The target was GTP cyclohydrolase from Cohnella candidum, possibly a single domain of it, and the binder was an antibody Fv directed at a helix and its neighbouring loops.

Target sequence: MFVISLKYKVPIQQVEHHLEAHRAFLEKYYANGHFLLSGRKVPRTGGLIVASGSDRDEIERIIAQDPFYVHQIADYEVTEFEPTQWDVRLDSMINSKE

Starting antibody: VH: EVQLQESGAELMKPGASVKISCKATGYTFTDYGMEWIKQRPGHSLEWIGEINPADGQTYYNEKVKGKVTFTADASSNTAYMQLSSLTSEDSAVYYCARLSSGGNYWGQGTTLTVSS VL: DIELTQSPATLSVTPGDSVSLSCRASQSIGRDLHWYQQKSHESPRLLIKYASQLASGIPSRFSGSGSGTDFTLSINSVETEDFGVYFCQQDYGFLLTFGGGTKLDIK

Here is the predicted structure of the unmutated complex.
Amino acid sequence: MFVISLKYKVPIQQVEHHLEAHRAFLEKYYANGHFLLSGRKVPRTGGLIVASGSDRDEIERIIAQDPFYVHQIADYEVTEFEPTQWDVRLDSMINSKE
Amino acid sequence: EVQLQESGAELMKPGASVKISCKATGYTFTDYGMEWIKQRPGHSLEWIGEINPADGQTYYNEKVKGKVTFTADASSNTAYMQLSSLTSEDSAVYYCARLSSGGNYWGQGTTLTVSS
Amino acid sequence: DIELTQSPATLSVTPGDSVSLSCRASQSIGRDLHWYQQKSHESPRLLIKYASQLASGIPSRFSGSGSGTDFTLSINSVETEDFGVYFCQQDYGFLLTFGGGTKLDIK
Repeated sequence: MFVISLKYKVPIQQVEHHLEAHRAFLEKYYANGHFLLSGRKVPRTGGLIVASGSDRDEIERIIAQDPFYVHQIADYEVTEFEPTQWDVRLDSMINSKE
Repeated sequence: EVQLQESGAELMKPGASVKISCKATGYTFTDYGMEWIKQRPGHSLEWIGEINPADGQTYYNEKVKGKVTFTADASSNTAYMQLSSLTSEDSAVYYCARLSSGGNYWGQGTTLTVSS
Repeated sequence: DIELTQSPATLSVTPGDSVSLSCRASQSIGRDLHWYQQKSHESPRLLIKYASQLASGIPSRFSGSGSGTDFTLSINSVETEDFGVYFCQQDYGFLLTFGGGTKLDIK
């Protein structure tokens, strides 16, 4: 699994300007099962995406499709981790049938 | 009801510095950028820049770099703009604004007069 | 910098007339053009966002059109409360810029 940390590098008004397109990108990758959850950081300095899989090169290719990447809105830090503990409510997500 | 309340009018001498405040109410202060905009009498609006109150990150129009400094105090929900080395060219109305897709909100404006 | 050129500089009309105000961008900005009204001694008020979307609480006699470099604000049947200065603004680039304004005067 991956944690993708976004740090904004432009004014918030530019983040707002691209936010709808960014959300459409997220919806695409939720629908195809790559993304599990996402949200903005508190305080609002960037965002976070939790993604499935173990192929880092694939994650980098997906990031390249993000409007926030294309328009230089944020810097991306990708951290891979292996889940070893989780709440039972996440069992189907972590242990997906495939 | 989002409101942006600016500090009162300022009469300053050339070479002085001034600090204008903008107090935000009716929303989470750290969720949105705060814009600063200058308007000289009978002229259009000029974007000065933005501060992100969440982390204090600032962005300035290159034309005003070195003239202005933005700060924000999350504990008081207040943004500040300091202008230094004042000249007559700095005489204007200064607005704070939140320019977001969810709403467009402006302070009442702070009139700065710089006269010898 | 993206320059916005507004024309005419001043437009004198009688209440009930219909008018069109022009804004031209120095480069293509898609639909990233917004219109504001400013009355004497007041803060600007957003009228139109993203070229054609009416802002909340704005009368339907206001409308916007255009994309790319050429944009129009239209006021159908001007009312006495509509007199003031109108500005266009772009946020295509992170450096926000405003047009020079069009003053709408009573004839």

The site comprised the helical stretch from I12 to R23, the K9–P11 loop leading into it, R40 on a strand, and the P43–T45 loop. Numbering is sequential along each chain, and antibody residues are marked heavy-chain or light-chain, while other residues belong to the target. All structures and outcomes here were computed, with no affinity measured.

The first round made light-chain D32E in CDR-L1, where the aspartate hydrogen-bonded to H17 and lay against it. No real change was expected. Glutamate kept both interactions, suggesting room for a longer acid, although light-chain F94 lost its packing with Q14. The aspartate stayed.

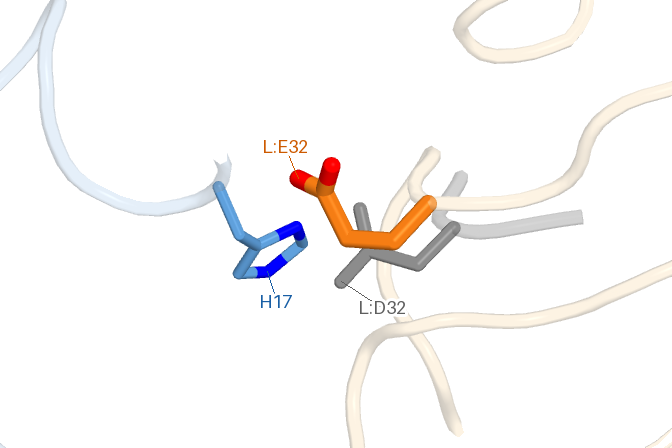
Light-chain D32E beside H17, with the old side chain gray, the new one orange and target residues blue. These views use one predicted model apiece and draw its polar contacts as dashes; the discussion ignores those that don't recur across predictions.

Heavy-chain Y59I replaced a CDR-H2 tyrosine that covered K9, V10 and P11 and hydrogen-bonded to the V10 backbone. This was expected to hurt and was dropped. The complex could not be placed reliably, leaving the cause uncertain.

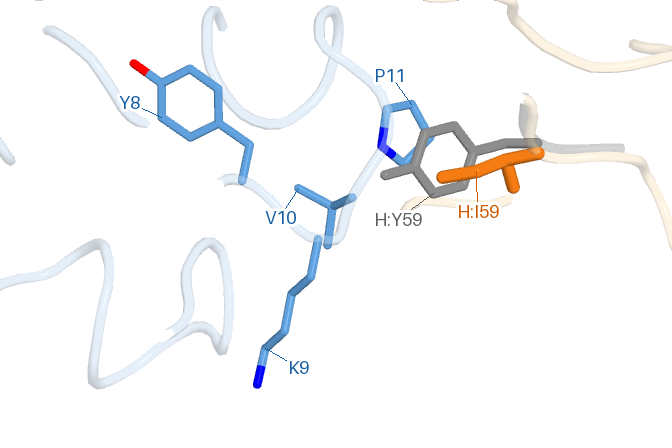
Heavy-chain Y59I with target Y8, K9, V10 and P11.

In CDR-H3, heavy-chain L99H changed a leucine that only grazed Q13. The prediction hardly moved. Histidine remained peripheral, brushing Q13 and E16, while light-chain Y50 and D91 picked up packing with H17. Leucine was retained.

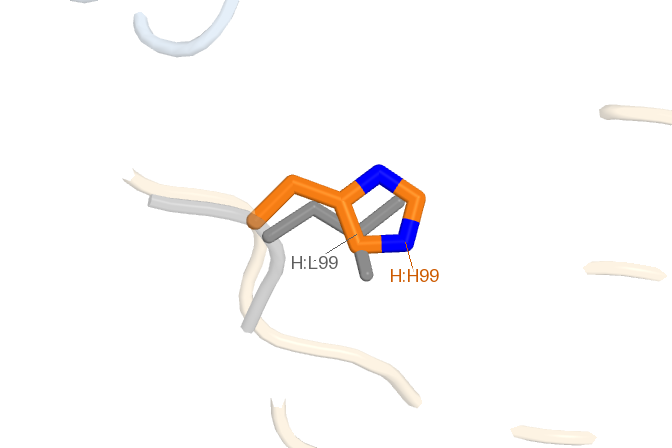
Heavy-chain L99H, with no target residue near enough to draw.

Heavy-chain A54G removed a CDR-H2 methyl group that rested on P43 and R44. The substitution was expected to help, and it entered the working design. Glycine scarcely reached P43, and heavy-chain D31 lost its salt bridge to R40, but heavy-chain S100 now met E16 and light-chain Y50 gained packing and a hydrogen bond at H17. A smaller, more flexible residue may have let the antibody settle toward the helix.

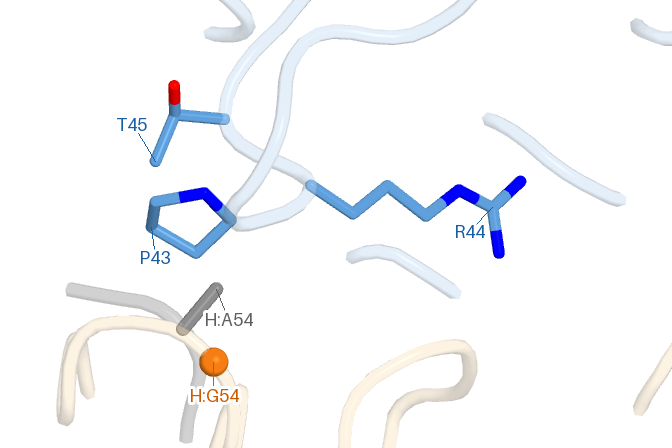
Heavy-chain A54G next to target P43, R44 and T45.

Nearby, heavy-chain N52T altered an asparagine that leaned on I12 and hydrogen-bonded to the R44 backbone. It was expected to hurt badly and was discarded. No dependable binding geometry emerged. The asparagine amide linked two parts of the site, and a short, branched threonine probably could not do the same.

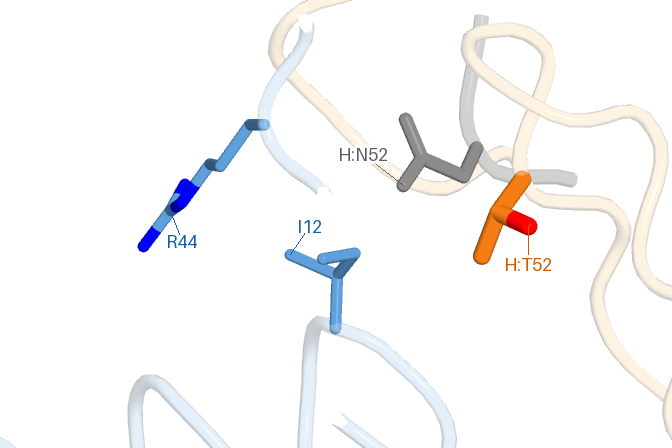
Heavy-chain N52T with target I12 and R44.

Light-chain G93H added a side chain in CDR-L3, where glycine had hydrogen-bonded to Q14 through its backbone. Expected to help, it joined heavy-chain A54G in the working design. Histidine made only glancing contact with Q14, and heavy-chain D55 gained packing on P43. These contacts did not readily explain the gain, which may have come from a change in loop conformation.

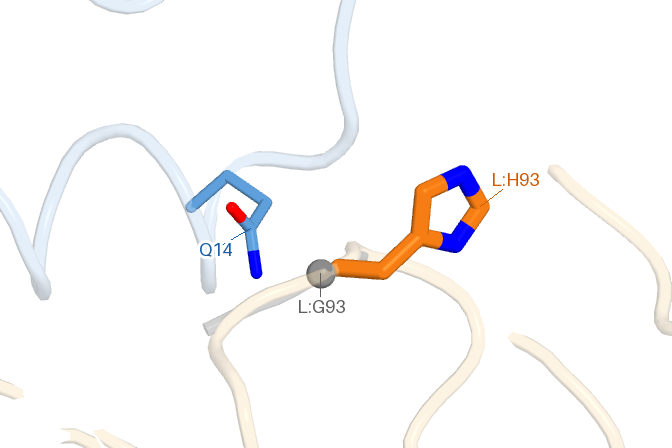
Light-chain G93H beside target Q14.

Heavy-chain Y59R returned to the tyrosine, which now lay over V10 and P11. This was expected to hurt severely, and no trustworthy complex was obtained. A flexible, charged side chain was plausibly a poor cover for that nonpolar patch, especially with K9 nearby. The tyrosine remained.

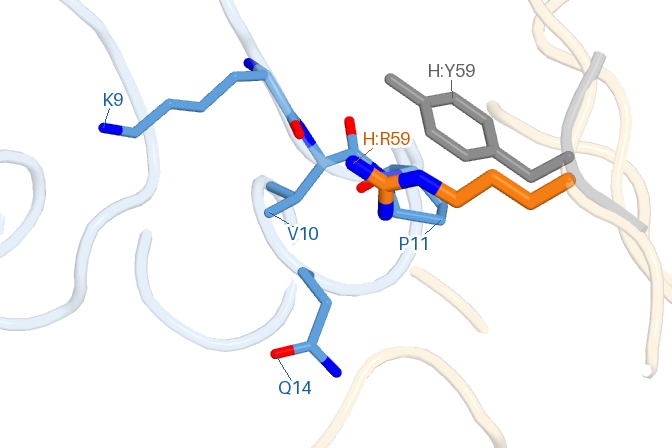
Heavy-chain Y59R, overlaid on the earlier design's pose, with target K9, V10, P11 and Q14.

The next round made heavy-chain G33N in CDR-H1, at a glycine just within reach of I12. It was expected to hurt greatly and was set aside. The antibody's placement became uncertain, perhaps because there was little room for a side chain where the target helix began.

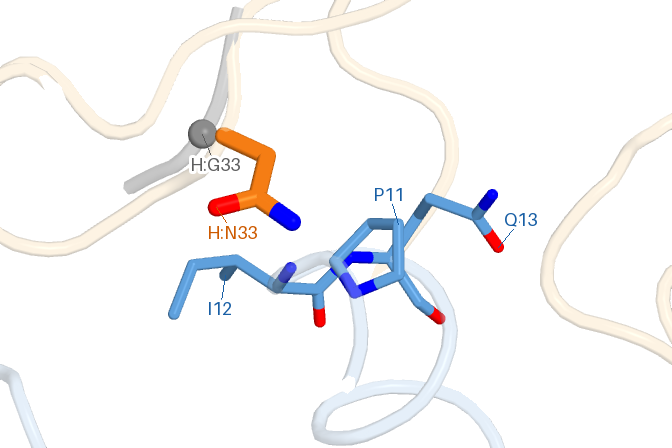
Heavy-chain G33N, superposed on the earlier design's pose, with target P11, I12 and Q13.

Light-chain D91H exchanged a CDR-L3 aspartate that hydrogen-bonded to Q14 through its backbone and both packed and hydrogen-bonded with H17. This one was expected to help and became the third substitution in the working design. Histidine lay against Q13 and H17 and hydrogen-bonded to both the side chain and backbone of Q13. Light-chain Y92 took up a backbone bond to Q14, while light-chain Y50 lost a hydrogen bond to H17. A polar ring seemed well suited to spanning two residues one helical turn apart.

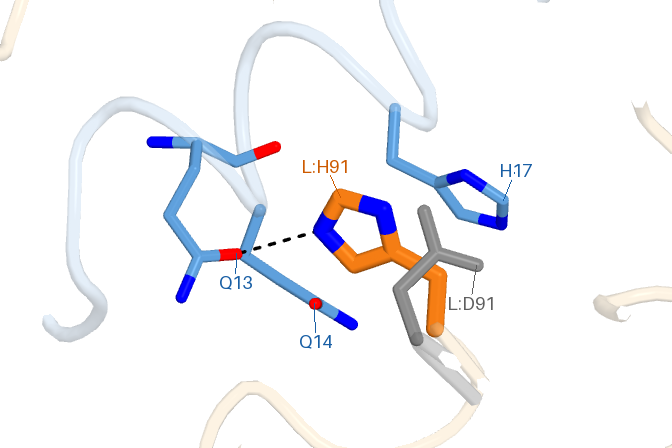
Light-chain D91H with target Q13, Q14 and H17.

Light-chain D32K reversed the charge of the aspartate that packed and hydrogen-bonded with H17. The reversal was expected to hurt substantially and was not kept. Lysine still made both contacts, but the rest of the interface shifted. Heavy-chain D55 gained a salt bridge to K7 and heavy-chain Y59 reached K9, while heavy-chain E35, D55 and S100 lost their packing on Q13, P43 and E16, respectively. Since glutamate had been tolerated, the position appeared to prefer negative charge beside the histidine.

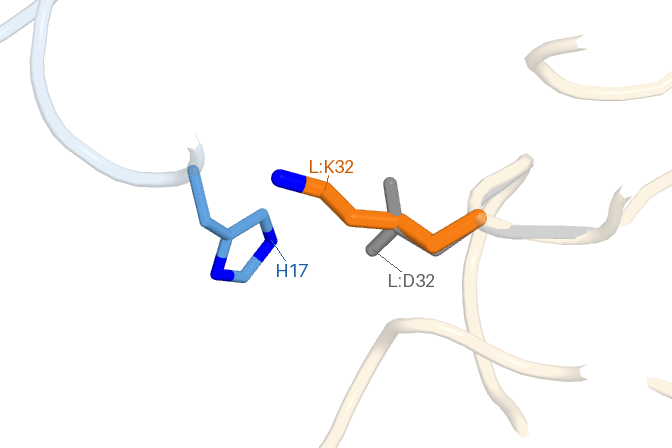
Light-chain D32K at target H17, with the old binder laid onto the new pose.

Light-chain F94S replaced a CDR-L3 phenylalanine that rested on V10, P11 and Q14 and bonded to Q13 through its backbone. It was expected to hurt a great deal, so the ring stayed. Serine lost V10 but kept the other contacts. Light-chain H91 lost its packing on Q13 and its bond to that residue's backbone, and the backbone bonding to Q14 passed from light-chain Y92 to light-chain H91 and H93. The ring probably both buried nonpolar surface and held the loop in register.

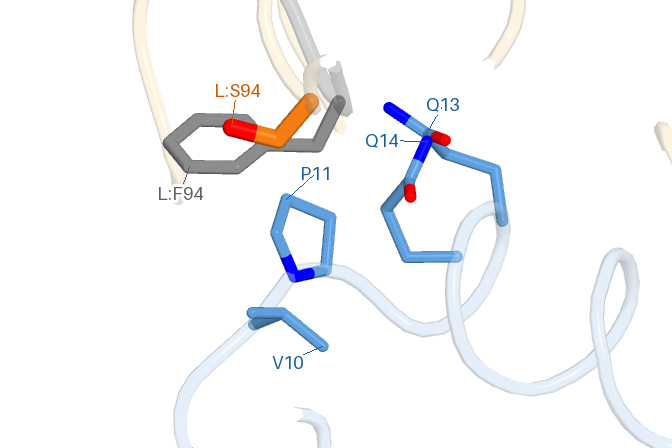
Light-chain F94S with target V10, P11, Q13 and Q14.

In CDR-L2, light-chain Y50F took the hydroxyl from a tyrosine that lay against H17 and, in the current model, hydrogen-bonded to its backbone. The expected effect was neutral. Phenylalanine kept the packing without the bond, implying that the hydroxyl added little. The working design kept tyrosine.

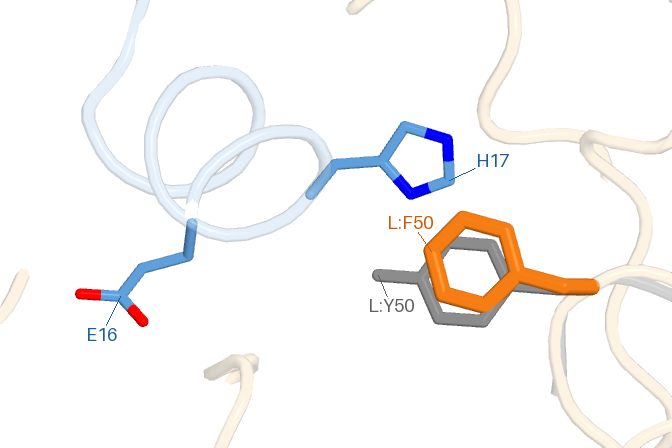
Light-chain Y50F near target E16 and H17.

Heavy-chain G33L put a hydrophobic side chain on the glycine at the edge of I12. This was expected to hurt sharply and was rejected. As with asparagine, the model found no convincing placement. With polar and nonpolar replacements faring alike, lack of space or a need for glycine's backbone freedom seemed the likeliest cause.

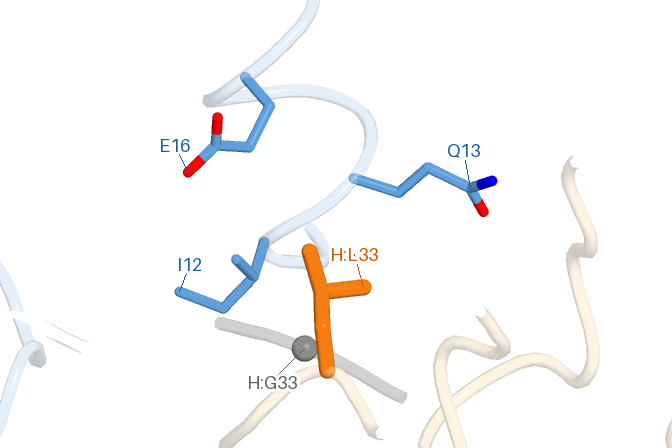
Heavy-chain G33L with target I12, Q13 and E16.

Heavy-chain S101R changed a CDR-H3 serine that hydrogen-bonded to E16 through both its side chain and backbone. The substitution was expected to hurt, and serine was kept. Arginine preserved only the backbone bond and extended over L19 and E20, coming close to R23. The lost bond and repulsion between like charges may have outweighed the added packing and a new backbone bond from light-chain F94 to Q14.

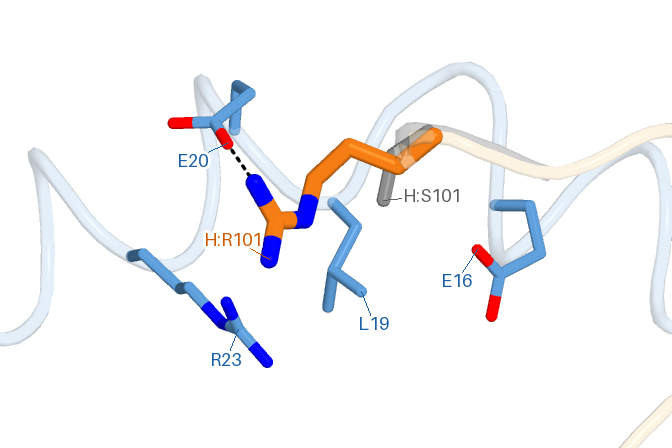
Heavy-chain S101R with target E16, L19, E20 and R23.

Light-chain F94L offered an aliphatic replacement for the ring on V10, P11 and Q14. It was expected to hurt, though less than serine had, and was not adopted. Leucine kept P11, Q14 and the backbone bond to Q13 but also missed V10, and the backbone bond to Q14 moved from light-chain Y92 to light-chain H93. Hydrophobic bulk apparently made up for only part of the ring's reach.

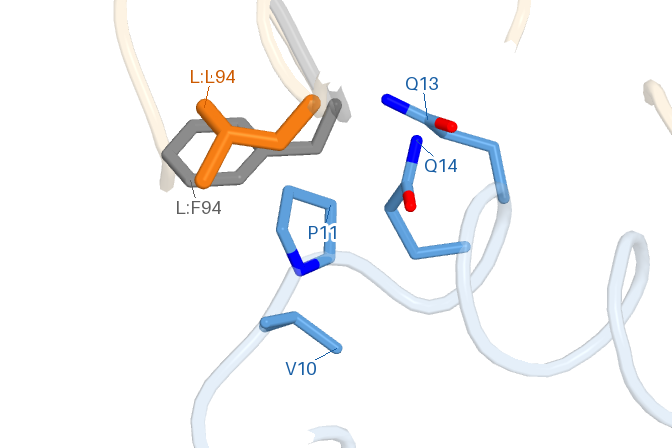
Light-chain F94L with target V10, P11, Q13 and Q14.

Heavy-chain Y59V shortened the side chain covering V10 and P11. It was expected to make little difference, and the working design was left alone. Valine touched only P11, while light-chain H91 gained a backbone bond to Q14. The ring was therefore not indispensable here. Isoleucine had been tried on the starting antibody, which may have depended more on the tyrosine, but the contacts did not settle why such similar residues differed.

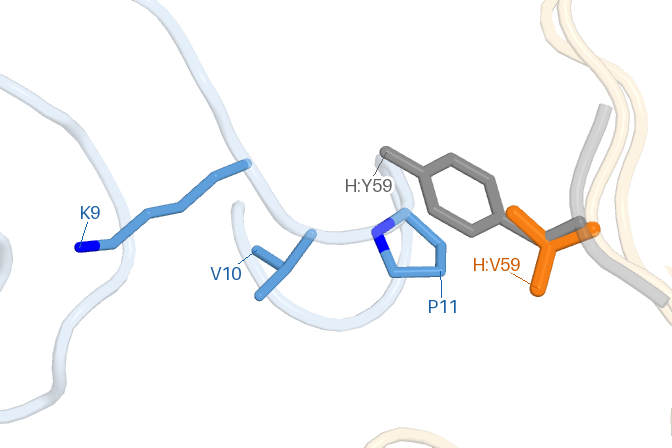
Heavy-chain Y59V with target K9, V10 and P11.

Heavy-chain N52W placed a large ring at the asparagine linking I12 and the R44 backbone. It was expected to hurt considerably and was not carried forward. The antibody adopted a different pose, with tryptophan against Q65, outside the original site. Taken with threonine, this suggested that both the size and the hydrogen-bonding geometry of asparagine mattered.

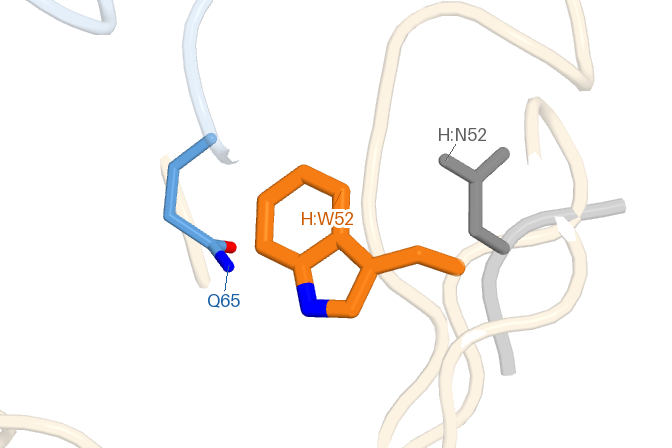
Heavy-chain N52W at target Q65, with the old binder superposed on the new pose.

The best design overall carried heavy-chain A54G with light-chain G93H and D91H. Together these were expected to help greatly relative to the start, and the interface was modelled with confidence.

Final antibody: VH: EVQLQESGAELMKPGASVKISCKATGYTFTDYGMEWIKQRPGHSLEWIGEINPGDGQTYYNEKVKGKVTFTADASSNTAYMQLSSLTSEDSAVYYCARLSSGGNYWGQGTTLTVSS VL: DIELTQSPATLSVTPGDSVSLSCRASQSIGRDLHWYQQKSHESPRLLIKYASQLASGIPSRFSGSGSGTDFTLSINSVETEDFGVYFCQQHYHFLLTFGGGTKLDIK

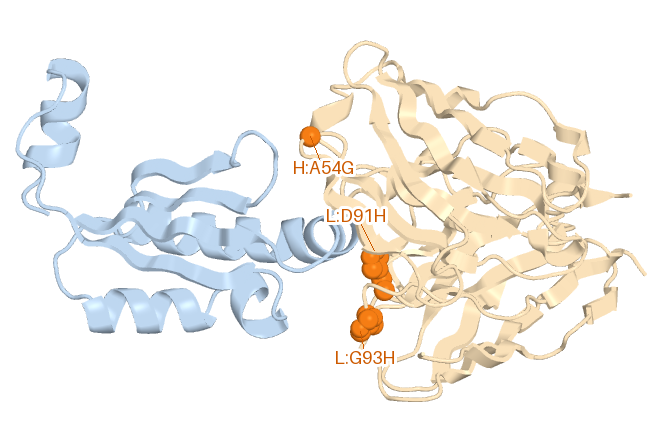
The final complex, with the target pale blue, the binder pale orange and side chains that differ from the start as orange spheres.

The predictions favored a close fit around the start of the target helix. In the heavy chain, that meant glycine at 33 beside I12, asparagine at 52 linking I12 to the R44 backbone, glycine at 54 by P43, and serine at 101 bonding to E16. Heavy-chain E50 also bonded to the I12 and Q13 backbone, though it was never varied. In the light chain, they favored phenylalanine at 94 over V10 and P11, histidine at 91 across Q13 and H17, histidine over glycine at 93, and an acid at 32 beside H17. Either tyrosine or phenylalanine served at light-chain 50, and tyrosine or, in the improved design, valine at heavy-chain 59. They disfavored adding bulk at heavy-chain 33, replacing heavy-chain N52, shrinking light-chain F94, and placing positive charge at light-chain 32 or heavy-chain 59 and 101.